# Tuning a nanobody against an Sm domain

A phenylalanine on a β-strand is the landmark of this binding site on an Sm domain-containing protein from Triparma laevis. In the starting model, a 125-residue nanobody gathered two of its binding loops, CDR2 and CDR3, around that aromatic ring.

Target sequence: MSELTEKKPESTEEPMKEDDTSLTPSKFLHTILGRPVSVSLSTSTEYKGILSCLDGYMNIAMEQCEEYEGGQLKSKFGDVFIRGNNVMYIATEKKMK

Starting nanobody: QVQLVESGGGSVQAGGSLRLSCAASGYTFSTHASGWFRQAPGKEREGVAALNPVFGRTYYADSVKGRFTVSLDNAKNTVYLQMNSLKPEDTALYYCAAEGGGDVVNALRGGYDYWGQGTQVTVSA

The predicted pose of the binder on its target:
């Protein structure tokens, strides 16, 4: 359940079960790897950056991470690790960059 | 209680190698991020290397890439920093740091809950 980081360059497919075309939570999480995301924690702090790793426990690694509090940039962190038990949600950012 | 004890520091000439160890008691490295930091006299503490065992990711400051390697021995519950091709500017007090139950760990900047007392590394020209 936690191989999101190593699957991209090596596409050794496992046989699909019978989940036809349904987008499971696990499949959705794989589609956002490498994309700009916003991670909201239970403490009302938001972290924005490039999602590099994600597992089934919602543990997260991000690059170019910035910390926001109350909508204001508080800190520039770079590479961070966020423990999944504190994550409220992950959202993709609509970014034109 | 959680204790981190660094060892392996010492004096070496430029170009030499040292291996630092960080042994933990009351703590298990295998599922938590840890890292190495250093502080030279008159300078701010800076991140050197970090390891996230959940994703198998390692991180290095640009100044040490290619020369330093961080690793984990789960059986000994010990994190290592192998330092090769040492330079005088690597002279510093080196600290082991480990995450606890905090929200966010910044791999090379901080957010670690447990810190060792440090081991001195001195590199002469």
């Amino acid at each position: 359940m936690s191989e999101l980081t190593e699957k991209k360059p090596e596409s050794t497919e496992e046989p699909m079960k019978e989940d036809d075309t349904s987008l499971t939570p696990s499949k959705f999480l794989h589609t956002i790897l490498g994309r700009p995301v916003s991670v909201s924690l239970s403490t009302s702090t938001e972290y924005k950056g490039i999602l590099s790793c994600l597992d089934g426990y919602m543990n997260i690694a991000m690059e170019q991470c910035e910390e926001y509090e109350g909508g204001q940039l508080k800190s520039k962190f770079g590479d961070v690790f966020i423990r999944g038990n504190n994550v409220m949600y992950i959202a993709t950012e609509k970014k034109m960059k | 209680q959680v204790q981190l004890v660094e060892s392996g520091g010492g004096s070496v000439q430029a170009g030499g190698s040292l291996r630092l160890s960080c042994a933990a008691s009351g703590y298990t490295f295998s599922t938590h991020a840890s890292g190495w930091f250093r502080q030279a006299p008159g300078k701010e503490r800076e991140g050197v290397a970090a390891l996230n065992p959940v994703f198998g990711r390692t991180y290095y400051a640009d100044s040490v890439k290619g020369r330093f390697t961080v690793s984990l021995d789960n059986a000994k519950n010990t994190v290592y920093l192998q330092m090769n091709s040492l330079k005088p500017e690597d002279t510093a007090l080196y600290y082991c740091a480990a995450e606890g139950g905090g929200d966010v760990v910044n791999a090379l900047r901080g957010g670690y809950d447990y810190w060792g007392q440090g081991t001195q590394v001195t590199v002469s020209a």

Every structure here, and every gain, loss or tie, is a computational estimate rather than a measurement. Residues are numbered sequentially along each chain, without an antibody numbering scheme.

The landmark is the target's F81. The binder's N52, V54, F55 and E99 all rested against it, and E99 also formed a salt bridge with the target's R83. In CDR3, D103, V105 and A107 made backbone-to-backbone hydrogen bonds with the target's R83, F81 and D79, respectively, much as neighboring strands pair in a sheet. Each mutant was made from the best design so far, called the parent, and compared with it.

## 1. V54Y

Introduced into the starting design, V54Y produced a loss in predicted binding. The binder's V54, in CDR2, had leaned on the target's F81. With tyrosine there, the complex could not be modelled reliably, so the new contacts are unknown. An aromatic ring can be a good partner for phenylalanine, but this one may have been too large for the space valine filled.

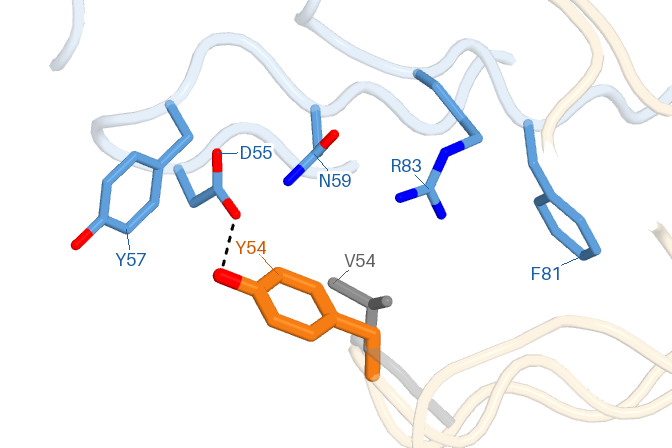
V54Y beside the target's D55, Y57, N59, F81 and R83, with the old side chain in gray, the new one in orange and target residues in blue. Throughout, dashed lines are the polar contacts of just the one model drawn; the text goes by what most predictions agree on, which may be fewer bonds.

## 2. A33V

Consider A33V, in CDR1: relative to the parent, predicted affinity rose sharply. Alanine had only grazed the target's F81, whereas valine packed against it. The added methyl groups probably filled a gap beside the ring and buried more nonpolar surface. Although the binder's V104 lost contact with the target's V80, this mutant became the parent.

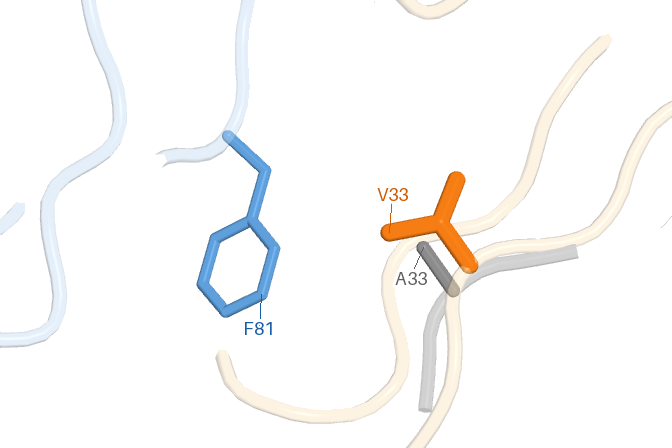
A33V next to the target's F81.

## 3. N52H

The computed outcome of N52H for target engagement was a large loss. Asparagine at this CDR2 position had sat against the target's F81, and the histidine mutant gave no trustworthy binding geometry. A bulkier, rigid imidazole may not fit so close to the ring, though there were no contacts to confirm that. N52 stayed.

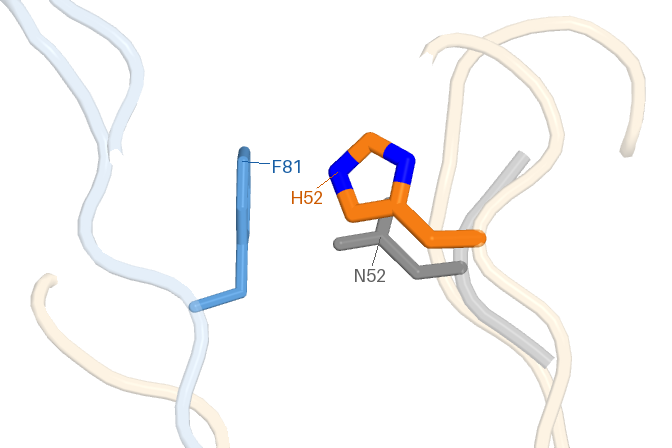
N52H shown with the target's F81.

## 4. E99L

E99L, in the binder's CDR3, was expected to lower affinity greatly. Glutamate had paired its negative charge with the target's positive R83, which leucine cannot do. The mutant's placement on the target was uncertain, so the missing salt bridge is only a likely explanation. The substitution was dropped.

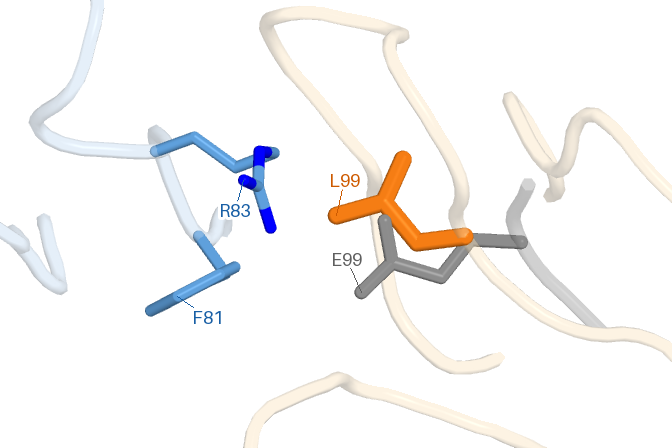
E99L near the target's F81 and R83.

## 5. V54E

For the binder carrying V54E, modelled association was strongly disfavored relative to the parent. Glutamate still touched the target's F81, as valine had, but it brought a negative charge close to the target's D55. Repulsion between the acids probably contributed. Together with the tyrosine result, this suggested that binder position 54 suits a compact, uncharged side chain, and valine remained.

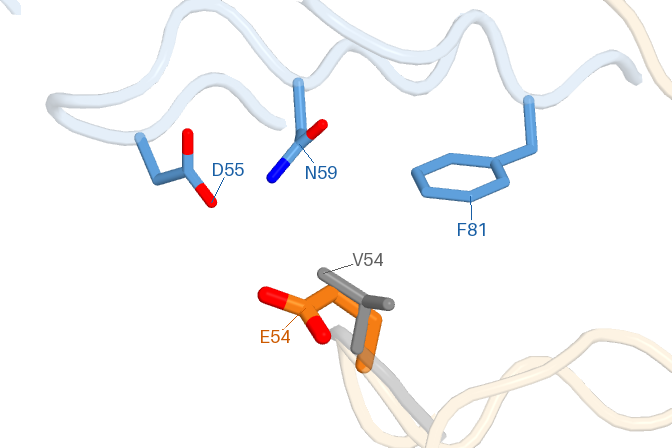
V54E among the target's D55, N59 and F81.

## 6. E99I

For E99I, predicted binding was much lower. Isoleucine removed the charge that had paired with the target's R83, and no dependable bound arrangement emerged. Isoleucine and leucine branch differently yet fared alike, which points toward the missing carboxylate more than a particular shape. The parent kept E99.

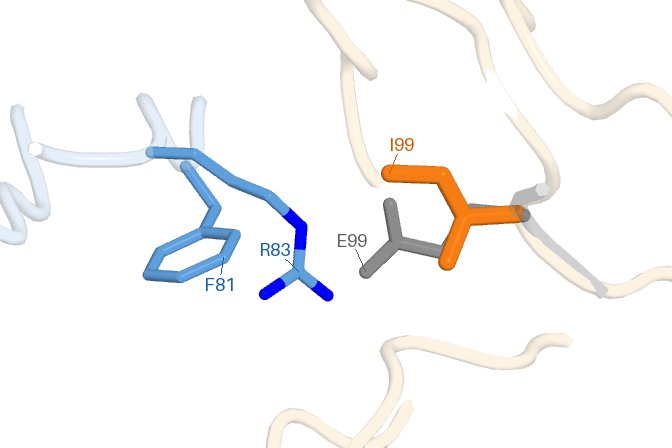
E99I, laid onto the parent's pose, with the target's F81 and R83.

## 7. E99W

Placed in the parent, E99W produced a large drop in computed binding. Tryptophan lay against the target's F81 and R83, replacing the salt bridge with packing. Elsewhere, the binder's V104 and V105 gained contacts with the target's V80 and F81, respectively. The binder's T31 lost its backbone hydrogen bond to the target's R83, and its A107 stopped packing against the target's D79.

The new packing evidently did not cover the losses, and the mutant was set aside. With leucine, isoleucine and tryptophan all far behind glutamate, the simplest inference is that this position needs its charge.

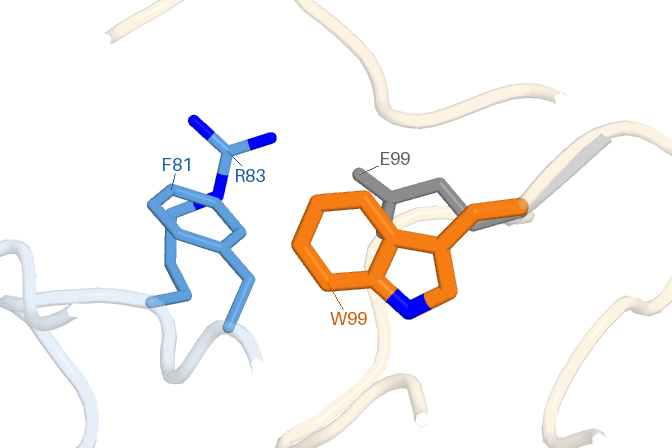
E99W alongside the target's F81 and R83.

## 8. N106I

Take N106I, in CDR3: modelled affinity was raised above the parent's. Asparagine had touched the target's F77 and V80 and formed a hydrogen bond to the backbone of F77. Isoleucine gave up that bond while keeping both neighbors. Both are hydrophobic, so a nonpolar side chain plausibly suited them better, and an interface hydrogen bond often gains little because it replaces one to water. N106I joined A33V in the new parent.

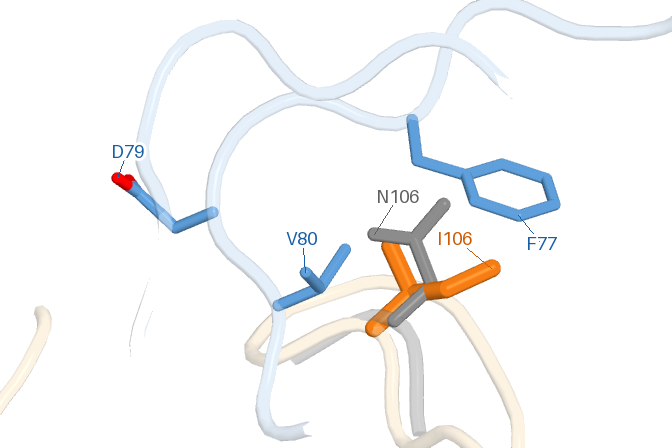
N106I with the target's F77, D79 and V80.

## 9. I106L

The predicted result of I106L was a loss in target engagement. Leucine met the same target residues as isoleucine, F77 and V80, so the contacts alone do not explain the difference. Isoleucine branches closer to the backbone, which may give a better fit or favor an extended loop conformation. Hydrophobicity was apparently not the whole story, and I106 was retained.

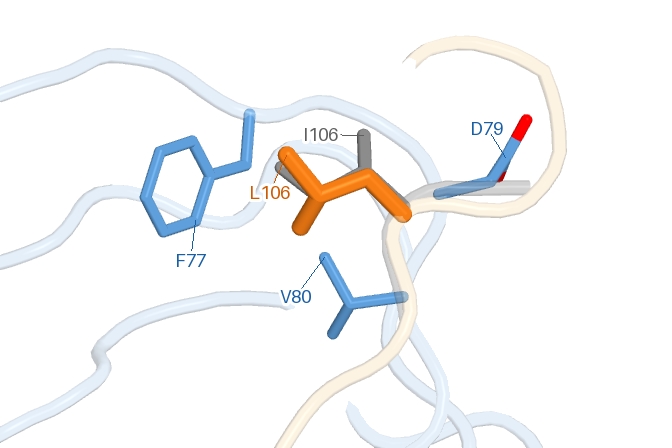
I106L beside the target's F77, D79 and V80.

## 10. F55L

F55L, in CDR2, was expected to leave affinity about intact. The binder's F55 had covered a broad target patch made of C53, L54, D55, N59, I60, A61 and F81. Leucine reached all of these except L54. Meanwhile, the target's R83 traded a hydrogen bond with the backbone of the binder's T31 for bonds with the backbones of its G101 and G102.

An aromatic ring therefore seemed dispensable when another hydrophobic side chain covered most of the patch. With no clear gain, the parent kept phenylalanine.

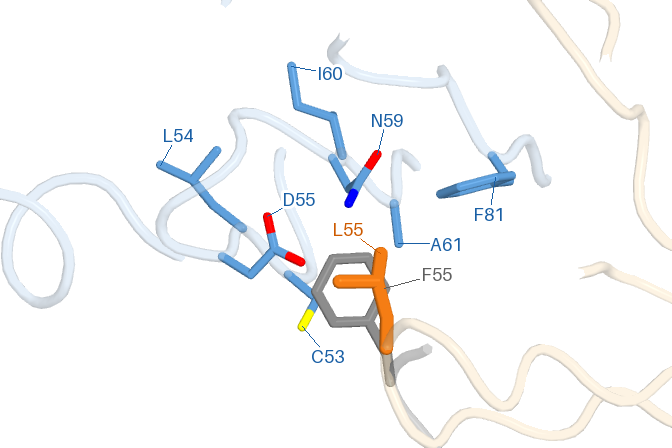
F55L at the target patch that includes C53, L54, N59, A61 and F81.

## 11. D103E

With D103E in CDR3, computed association was on par with the parent. Aspartate had touched the target's L41, hydrogen-bonded to its N86 and paired backbone to backbone with its R83. The longer glutamate kept only the L41 contact. The contacts do not explain why losing those bonds cost so little, a reminder that a modelled hydrogen bond need not be essential. D103 stayed.

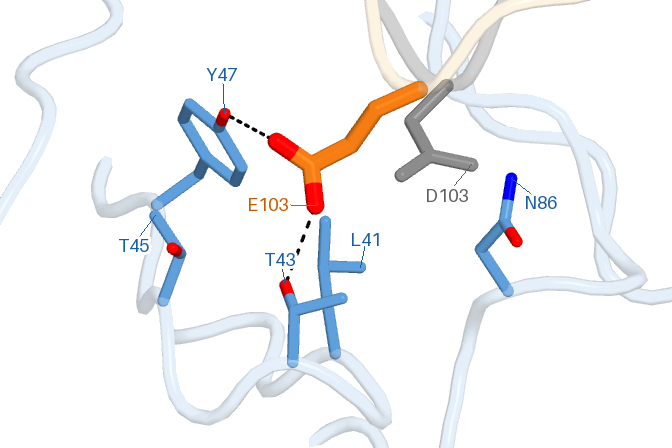
D103E near the target's L41, T43, T45, Y47 and N86.

## 12. T31Q

For T31Q, predicted binding held steady. This CDR1 residue used its backbone to hydrogen-bond with the target's R83, and glutamine did so just as threonine had. A main-chain contact can survive a change of side chain, which probably accounts for the tie. The substitution was not carried forward.

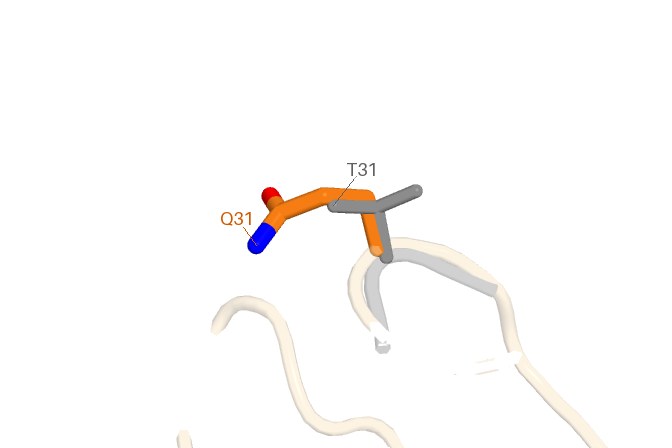
T31Q, with no target residue close enough to be drawn.

## 13. F55W

Introducing F55W into the parent weakened modelled binding. Tryptophan touched the same target residues as phenylalanine, and the binder's R57 even regained a salt bridge with the target's E63 that had been present in the starting design. Those contacts offer no clear reason for the loss. Since the smaller leucine was tolerated, the larger double ring may have fitted the patch awkwardly. F55 remained.

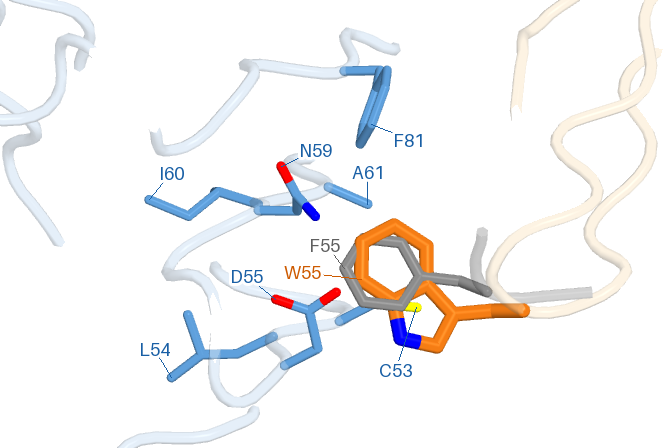
F55W with the target's C53, L54, D55, N59, I60, A61 and F81.

## 14. R57K

Consider R57K, in CDR2: predicted affinity was neither clearly raised nor lowered. Lysine rested against the target's C53, as arginine had. Both residues carry a positive charge on a long, flexible chain, and either seemed adequate for this contact. The parent was unchanged.

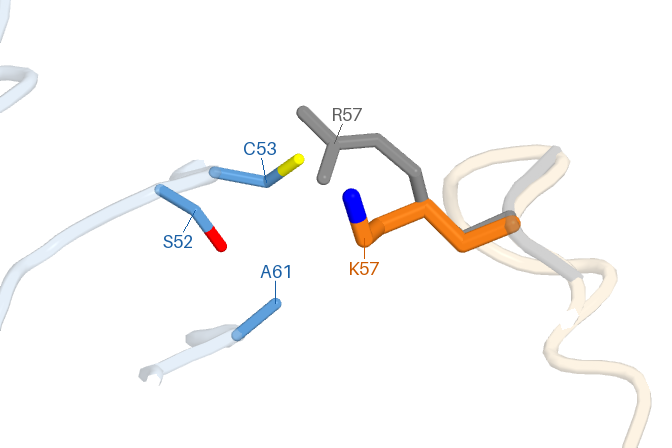
R57K next to the target's S52, C53 and A61.

## 15. A107I

The computed outcome of A107I, in CDR3, was improved engagement of the target. Alanine had packed against the target's D79 and shared a backbone hydrogen bond with it. Isoleucine preserved both interactions and also reached the target's V80, while the binder's neighboring I106 lost its own contact with V80. The larger side chain probably covered this nonpolar spot more effectively without disturbing the backbone pairing. The mutant became the parent.

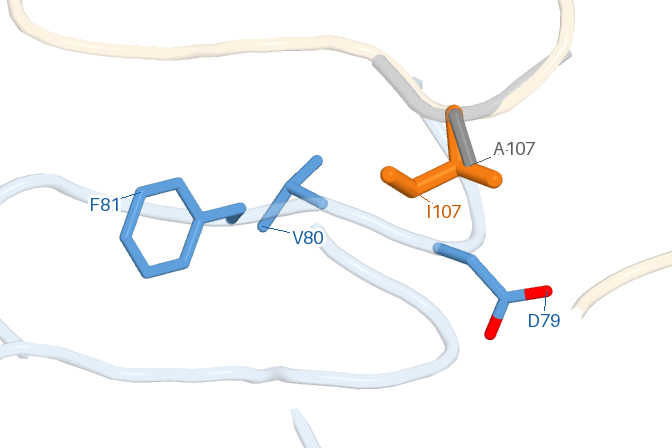
A107I beside the target's D79, V80 and F81.

## 16. F55E

F55E in the binder was expected to reduce affinity. Of the broad target patch under phenylalanine, glutamate touched only C53 and A61. The binder's R57 gained a salt bridge with the target's E63 but left C53, and the binder's V105 no longer packed against the target's F81. Lost hydrophobic coverage is the likely cause, consistent with leucine having been an acceptable replacement. The substitution was discarded.

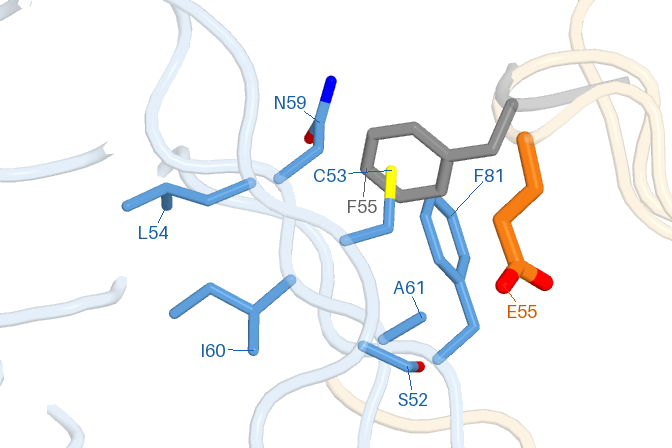
F55E among the target's S52, C53, L54, N59, I60, A61 and F81.

## The final design

The best design carried A33V, N106I and A107I. It was predicted to bind far better than the starting nanobody, and its interface was modelled with confidence.

Final sequence: QVQLVESGGGSVQAGGSLRLSCAASGYTFSTHVSGWFRQAPGKEREGVAALNPVFGRTYYADSVKGRFTVSLDNAKNTVYLQMNSLKPEDTALYYCAAEGGGDVVIILRGGYDYWGQGTQVTVSA

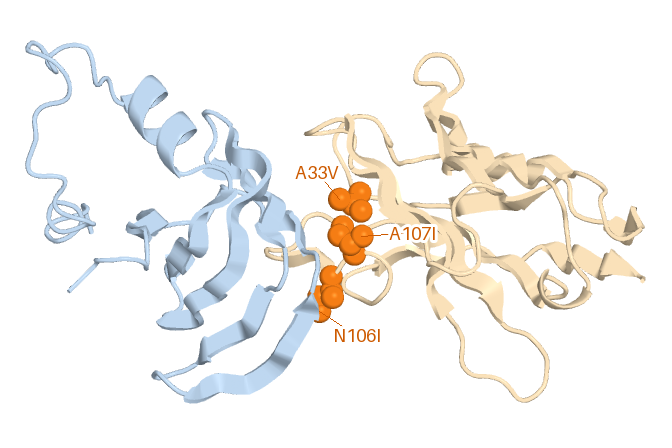
The whole final complex, with the target in pale blue, the binder in pale orange and the side chains that differ from the start as orange spheres.

## What this target wants from a binder

The predictions favored a close fit around the target's F81. On the binder, that meant valine over alanine at 33, asparagine over histidine at 52, and a compact valine at 54. Binder position 55 covered the adjoining patch best with phenylalanine or leucine, while position 99 strongly favored a glutamate paired with the target's R83.

They also favored a CDR3 whose backbone paired with the target's D79 and F81, with branched hydrophobic side chains alongside. In the final model, the binder's V104 met the target's Y47 and V80, V105 met F81, I106 met F77, and I107 met D79 and V80. Binder positions 31, 57 and 103 each tolerated the one substitution tried, without benefit.

The predictions argued against extra bulk at binder positions 52, 54 and 55, acids at 54 or 55, leucine in place of isoleucine at 106, and trading the charge at 99 for hydrophobic packing. The favored changes put β-branched nonpolar side chains beside the target's F77, V80 and F81 while leaving the salt bridge to R83 in place.